# Editing a minibinder against a DUF1801 protein

The target is a DUF1801 domain-containing protein from Bacteroidota, possibly a single domain of it.

Target sequence: MKAIDEFYHRQPEPQRAYFLFLREFILGIDPLINESLKYGMPFFSVNGKMFCYLWFHKKYRLPYFGIVEGTLVCDDDFIAEKRARMKILLIESYDDLPLGKIQTTITALLPHYI

Starting binder: MIEKLMKEYHGDKFDKIVSDEDDSEDAIEEKSEQLADLFMIFADSLEQKGVISDDEAEKIFRKIFGKGMAKYFFNQ

Folding the sequences together gives this model.
């Protein structure tokens, strides 16, 4: 089993189900998107450059969708908190995943990575 | 050595973090998270250029930030 597959497998429910769904959703947006486990976190890359990731917010105990180059994001729902360049979108409801927002954001980002 | 390269790559973003004199526990945690953020971005640029491998970047990160500090990015 690959290290990235083990990461997803060991996540506790309900986070495991949400991470697995978001993984497939993000990979399905564009065939150029690749995945890898970097620094213990699942990152997504295009042309060898990482641009987004999935992680868990320790304080709020919520999953989040992270953007590596936060300055490219215009959506105020993405927050920096203490981060220097990255921004995140907290996934605040298990019943209402922000799929449209994630897809819109990724689609707007991809031209900067080609 | 890494600090010099990070300063060259990130410029003022790096300088602002390292020049902040607040040494409270919360401020130290925040600086560590910010530096980890900047390191991952810098290391990715070196990996893209073939200067270092993924394994080398991971080893340097763990040496600088340790397992305790890396907890900001890893599930407990």
């Amino acid at each position: 089993m690959k290290a990235i597959d083990e990461f997803y497998h060991r996540q506790p429910e309900p986070q495991r189900a949400y991470f697995l769904f978001l993984r497939e959703f993000i990979l399905g947006i564009d065939p150029l998107i690749n995945e890898s486990l970097k620094y213990g976190m699942p990152f997504f890359s295009v042309n060898g450059k990482m641009f987004c990731y999935l992680w868990f917010h320790k304080k709020y105990r919520l999953p989040y969708f992270g953007i590596v180059e936060g300055t490219l994001v215009c959506d105020d729902d993405f927050i920096a908190e203490k981060r220097a360049r990255m921004k995140i979108l907290l996934i605040e409801s298990y019943d209402d995943l922000p799929l449209g927002k994630i897809q819109t954001t990724i689609t707007a980002l991809l031209p900067h990575y080609i | 050595m890494i600090e010099k390269l990070m300063k060259e790559y990130h410029g003022d973003k790096f300088d602002k973090i390292v020049s902040d004199e607040d040494d409270s526990e919360d401020a130290i945690e925040e600086k560590s998270e910010q530096l980890a953020d900047l390191f991952m971005i810098f290391a990715d640029s070196l990996e893209q250029k073939g200067v270092i491998s993924d394994d080398e970047a991971e080893k340097i990160f763990r040496k600088i930030f340790g397992k305790g500090m890396a907890k900001y990015f890893f599930n407990q």

All structures and binding effects here are model predictions, not experimental findings.

## The central helix and its neighbours

Q: In round 1, what is K13E/E33Y/I41M likely to do to the starting design's binding?

A: Likely enhance it. On binder helix 2, E13 trades a hydrogen bond to the backbone of target A84 for a salt bridge with target R85, a natural partner for an acid. On the central helix 3, Y33 rests against target K82, which the glutamate only grazed, while M41 keeps target V68 and R85 but releases M86. The edits share the credit, and this design becomes the parent, the base for further edits.

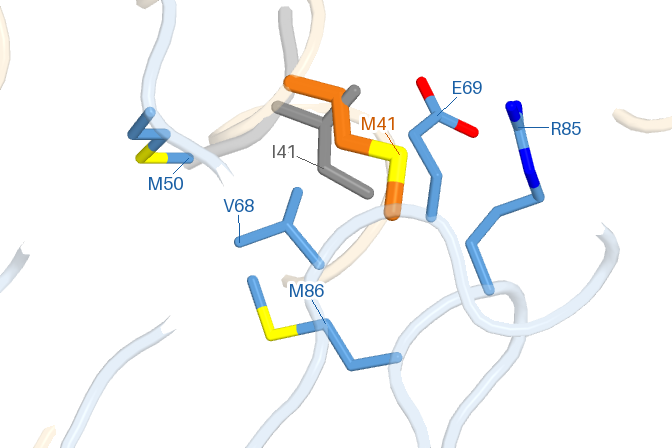
I41M (old side chain gray, new orange) beside target V68, R85 and M86 (blue). In every panel, a dashed line is a polar contact in that particular model; only those that persist from model to model count as bonds in the text.

Q: After Q34S/M41K/F74K/Q76R in round 2, is the binder predicted to bind more or less avidly?

A: Far less avidly, the model suggests, with no reliable placement on the target. In the parent, binder M41 lies against target V68 and R85, and F74, in the binder's tail, sits among target Y39, M41, F43, Y53 and M86. Lysines may be unwelcome beside that arginine and in that greasy patch. The parent stays.

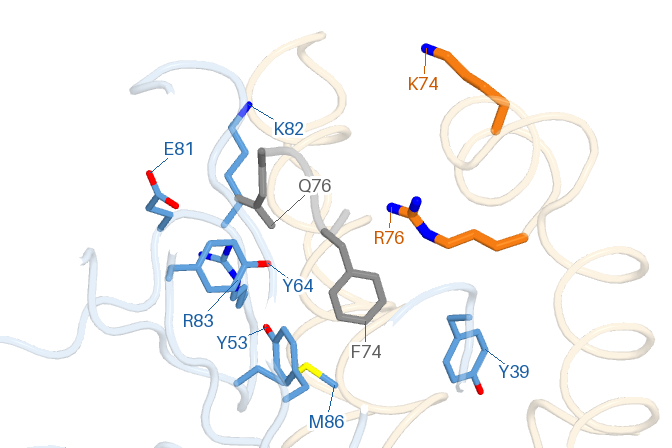
F74K/Q76R laid onto the parent's pose, near target Y39, Y53, K82 and R83.

Q: How does round 3's Y33P/D44E/E47Y look for binding?

A: Very poor; predicted binding deteriorates so far that the pose is uncertain. Proline removes the ring lying on target K82 and probably distorts helix 3. Binder D44 and E47 both pair with target K38 in the parent, and tyrosine cannot supply that charge.

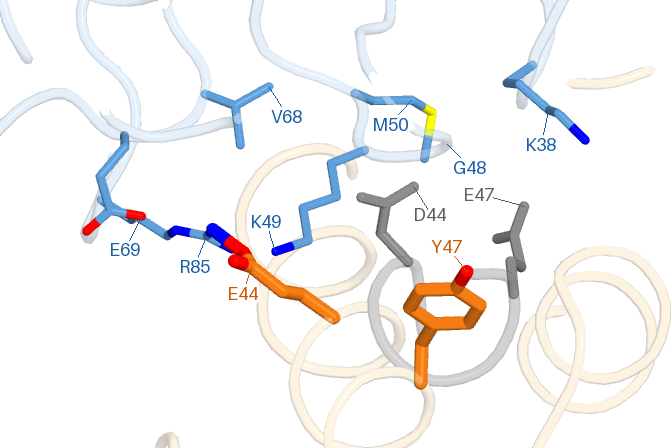
D44E/E47Y near target K38, K49 and M50.

Q: Does round 4's L38Y/F61M/F74W weaken or strengthen the binder's modelled grip?

A: It is predicted to weaken it greatly, leaving no trustworthy pose. Binder L38 lies against target A84 and R85, and F74 in the hydrophobic patch, so bulkier replacements may crowd both sites. F61M also takes an aromatic ring away from target Y39.

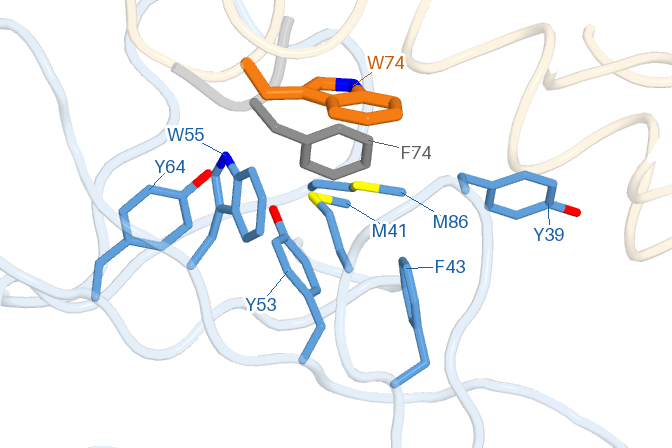
F74W among target Y39, M41, F43, Y53 and M86.

Q: Does round 5's D37A/A57G/F73W hurt or help predicted binding?

A: It hurts badly in the model, which finds no convincing complex. Binder D37 hydrogen-bonds to the backbone of the target's A84–R85–M86 loop, something alanine's side chain cannot do. Glycine may also loosen helix 4, and tryptophan may fit poorly where F73 meets target R83 and M86.

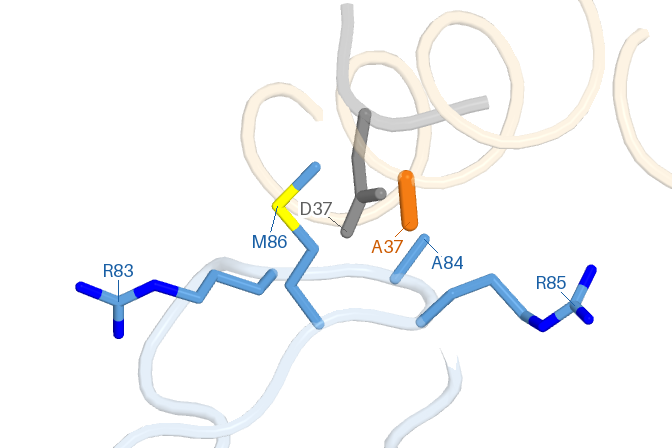
D37A laid onto the parent's pose, beside target R83, A84, R85 and M86.

Q: What is round 6's H10Y/D37N/D54E likely to do to binding?

A: Likely diminish it. Binder Y10 gains contact with target R85, but N37 keeps only the backbone hydrogen bond to A84, suggesting that a neutral amide holds this loop less well. On helix 4, E54 loses the salt bridge to target K38 despite keeping its charge. The round 1 design remains the parent.

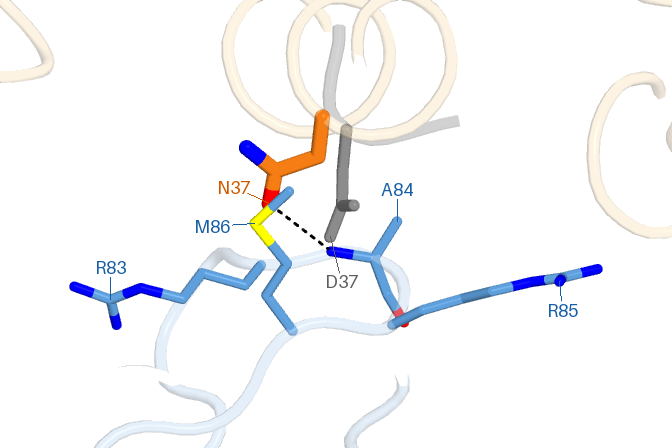
D37N beside target R83, A84, R85 and M86.

## The tail and the target's hydrophobic patch

Q: After Y9F/K16E/A36L/F74P in round 7, is the binder expected to bind more or less avidly?

A: More avidly, by prediction, and in a shifted pose. Binder P74 leaves the hydrophobic patch, while L36 reaches target Y39 and M41, which alanine did not. Helix 3 may thus take over part of the tail's role. Binder D26 and E29 now meet target K59 and K58, although the salt bridges from E13 and E29 disappear. F9 and E16 make no lasting target contact. All four edits enter the new parent.

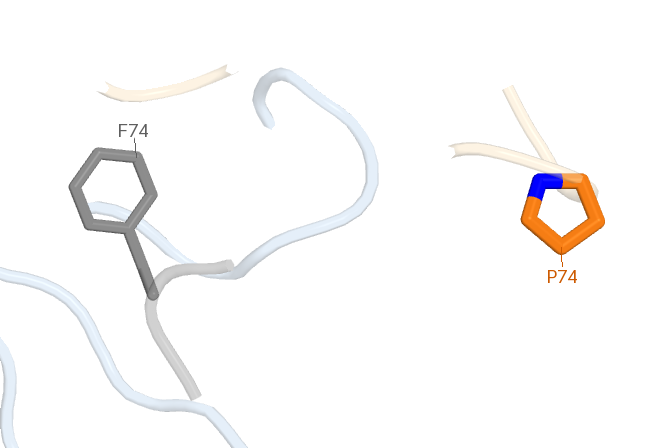
F74P, with the old binder laid onto the new pose and no target residue close enough to draw.

Q: How does round 8's Y33A/M40A/D44Y look for binding?

A: Very poor; the model can no longer dock the binder with confidence. The alanines strip away binder Y33's contacts with target K82 and R83, and M40's with Y39, F43 and M86, probably leaving gaps. D44Y removes an acid close to target E69, but also its salt bridge with R85 in the shifted pose.

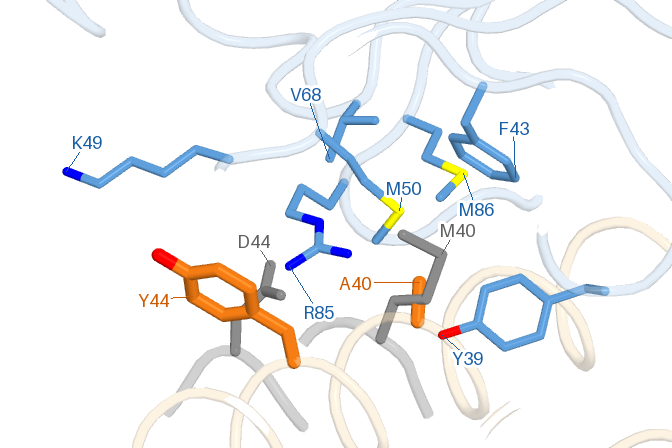
M40A/D44Y near target Y39, F43, R85 and M86.

Q: Does round 9's I2L/Y33E/M40F/M41E weaken or strengthen the computed grip?

A: It weakens the predicted grip sharply, despite some attractive contacts. Binder E33 pairs with target R83 and hydrogen-bonds to Y64, and F40 extends to target M50 and V68. However, position 33 lets go of target K82, E41 only brushes R85, and binder D37 loses its salt bridge to that arginine. Position 2 stays off the interface.

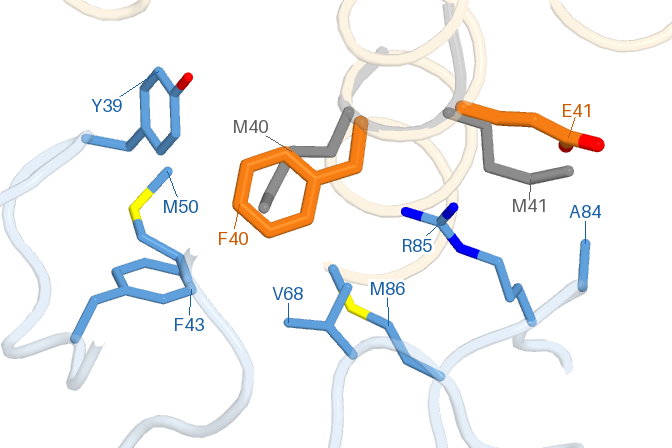
M40F/M41E near target Y39, F43, M50, V68, R85 and M86.

Q: Does round 10's E29I/M40F/M41E hurt or help modelled binding?

A: It hurts greatly, by prediction. Binder F40 and E41 touch the same target residues as the methionines did, but I29 loses the hydrogen bonds to the backbone of target K58 and K59. Binder Y33 also slips off target K82, and L36 off Y39. Its presence in both this round and the previous one makes M40F/M41E suspect, though neither edit is tested alone.

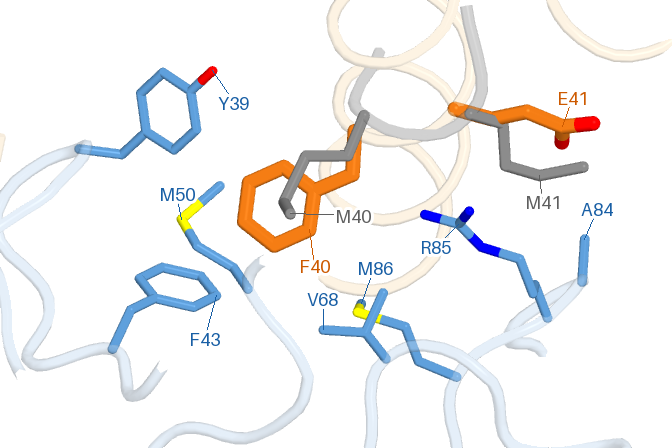
M40F/M41E beside target Y39, F43, R85 and M86.

## The target's lysines and arginines

Q: What is round 11's L36V/D54W/D55Y/A57L likely to do to binding?

A: Likely diminish it severely, and the pose changes. Binder D54 and D55 both lose their salt bridges with target K38. W54 settles against target Y39, M50 and M86, Y55 finds no steady partner, and the shorter V36 loses target Y39. The new hydrophobic contacts apparently cannot replace the old arrangement.

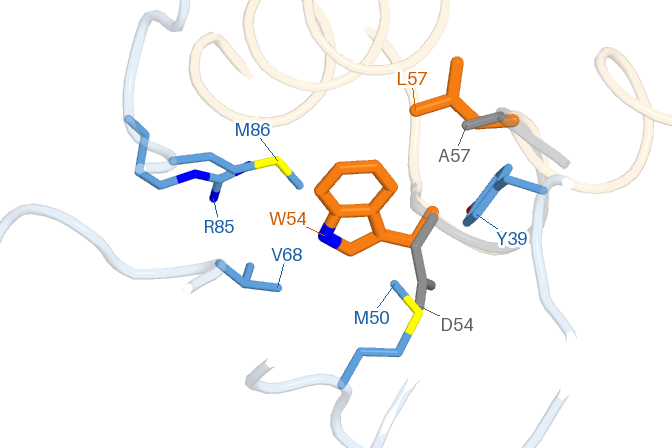
D54W/A57L near target Y39, M50 and M86, with the old binder laid onto the new pose.

Q: After E29N/Y33E/L36A/M40L in round 12, is the binder predicted to bind more or less avidly?

A: Far less avidly in the model, and no dependable pose emerges. These edits run along one face of helix 3, which in the parent meets target K58, K82, Y39 and F43. Losing the acid, the ring and the leucine together probably undermines that whole face.

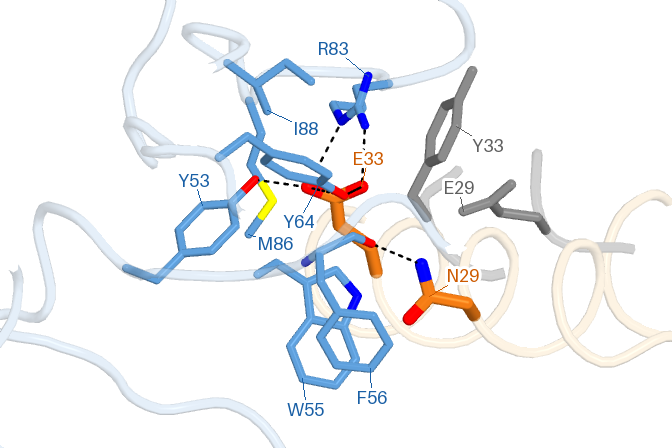
Y33E/E29N near target W55, F56, Y64 and R83.

Q: How does round 13's E13R/D37R/F39Y look for binding?

A: Very poor; predicted binding falls steeply and the placement is unresolved. D37R puts a positive charge where the parent's acid grips target R85 and the loop backbone, so repulsion is a plausible cause. E13R adds another near target A84, while F39Y alters a ring that touches target Y39.

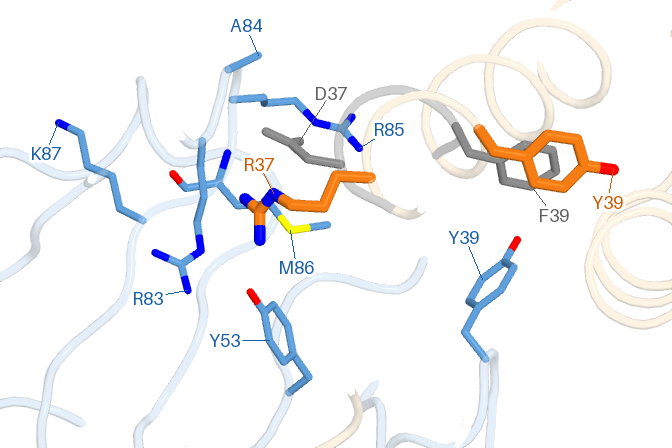
D37R/F39Y laid onto the parent's pose, near target Y39, R83, A84 and R85.

Q: Does round 14's E30W/D54N/D55E weaken or strengthen the predicted grip?

A: It is expected to weaken it greatly, with no credible pose. Binder E30 pairs with target K82 and D54 with target K38. Neutralizing both probably loosens the two ends of the interface, even though position 55 stays acidic.

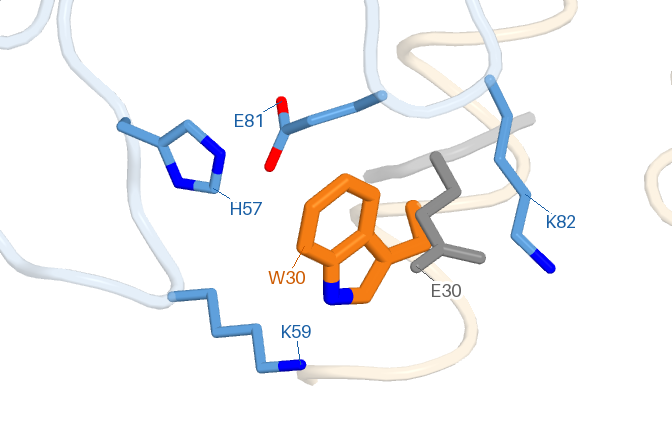
E30W near target H57, K59, E81 and K82.

Q: Does round 15's D37Y/D44W/A57Y hurt or help computed binding?

A: It hurts badly in the prediction, and the binder finds no settled position. Both binder aspartates that pair with target R85 become large, uncharged rings, and tyrosine is probably too long to copy D37's backbone bonds. A57 merely skims target Y39, so its role is unclear. The round 7 design is still the parent.

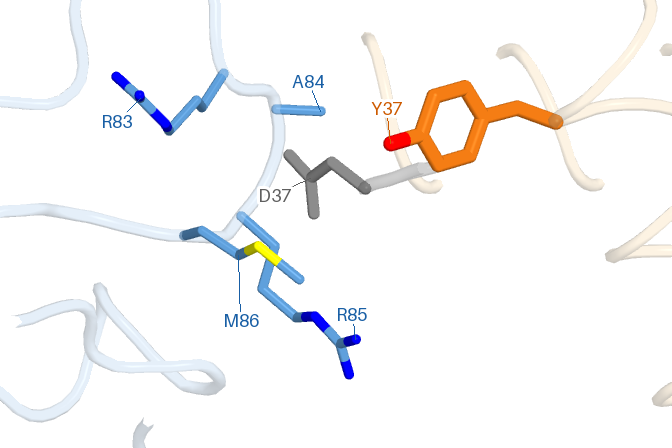
D37Y laid onto the parent's pose, beside target R83, A84, R85 and M86.

## Along helix 3

Q: What is round 16's M41G/E47M/Q48E likely to do to binding?

A: Likely enhance it, though the new residues' own contacts hardly explain why. Binder G41 only grazes target R85, M47 brushes Y39 and M50, and E48 brushes K49. Elsewhere, binder Y33 gains target E81, D37 gains R83, M40 gains M50, and D44 escapes the like charge of E69, while D37 and D55 lose their salt bridges. Less bulk at 41 may let the helix settle better. This becomes the parent.

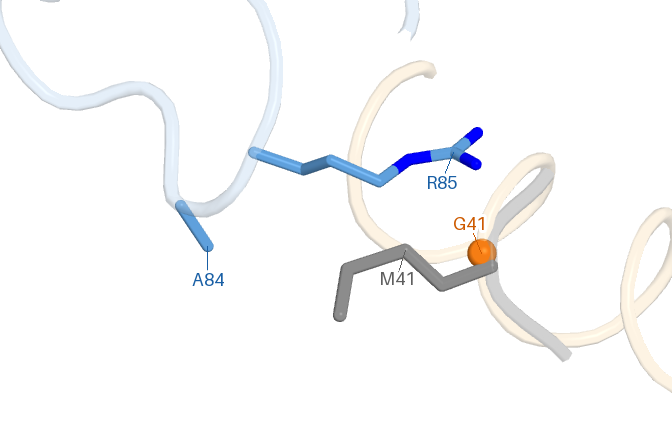
M41G beside target A84 and R85.

Q: After E30M/D37E/M47F/E48Q in round 17, is the binder expected to bind more or less avidly?

A: Far less avidly, the model suggests. Binder E37 keeps the loop hydrogen bonds and even adds one to target M86, while F47 and Q48 remain marginal. But M30 cannot form the salt bridge with target K82, and binder Y33 loses its bond to that residue's backbone. A looser hold around K82 may be the cost.

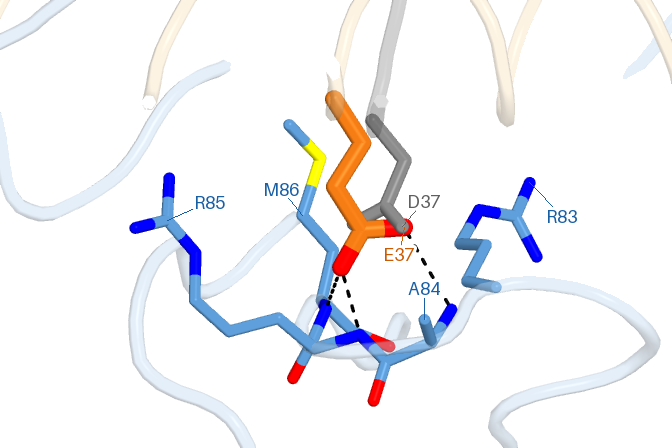
D37E beside target R83, A84, R85 and M86.

Q: How does round 18's E29A/E30W/F61E look for binding?

A: Very poor; modelled binding deteriorates and the pose becomes unreliable. The edits remove binder E29's backbone bonds to target K58 and K59, E30's charge pairing with K82, and F61's ring against Y39. Any of these losses could contribute.

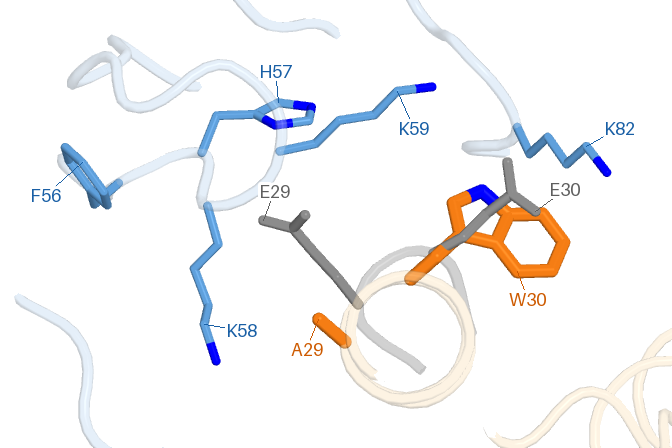
E29A/E30W laid onto the parent's pose, near target H57, K58, K59 and K82.

## What this target wants

The best design comes from round 16 and carries the edits of rounds 1, 7 and 16. It is predicted to bind far better than the start, with a confidently modelled interface.

Final binder: MIEKLMKEFHGDEFDEIVSDEDDSEDAIEEKSYQLLDLFMGFADSLMEKGVISDDEAEKIFRKIFGKGMAKYFPNQ

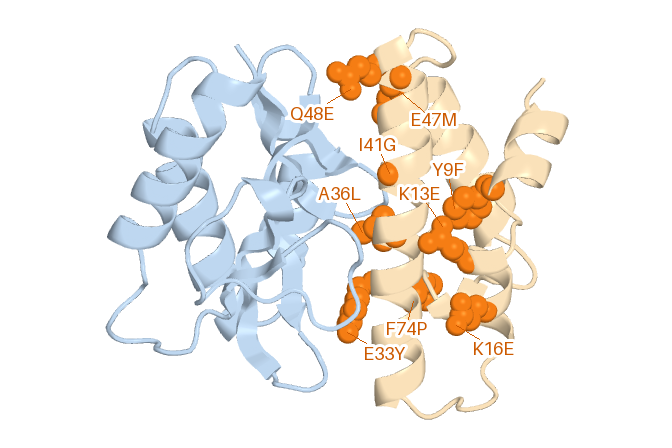
The final complex, with the target pale blue, the binder pale orange and side chains that differ from the start as orange spheres.

Since edits always come in groups, the preferences at single positions are inferences. The predictions favor a binder whose helix 3 sets hydrophobic side chains between well-placed acids. Binder L36 and M40 cover the target's Y39, M41, F43, M50 and M86 patch, with F39 and F61 flanking target Y39. A tyrosine at binder position 33 lies along target E81–R83.

The favored acids are binder D37 for the backbone of target A84 and R85, E29 for the backbone of K58 and K59, E30 for K82, D44 for R85, and D54 and E58 for K38. Binder position 41 can be very small, and 74 need not touch the target.

The predictions discourage replacing these acids with neutral or positive residues, shrinking 33, 36 or 40, and putting a charge at 41. Even lengthening an aspartate or adding a larger ring deserves caution, since new contacts repeatedly accompany weaker predicted binding when established ones are lost.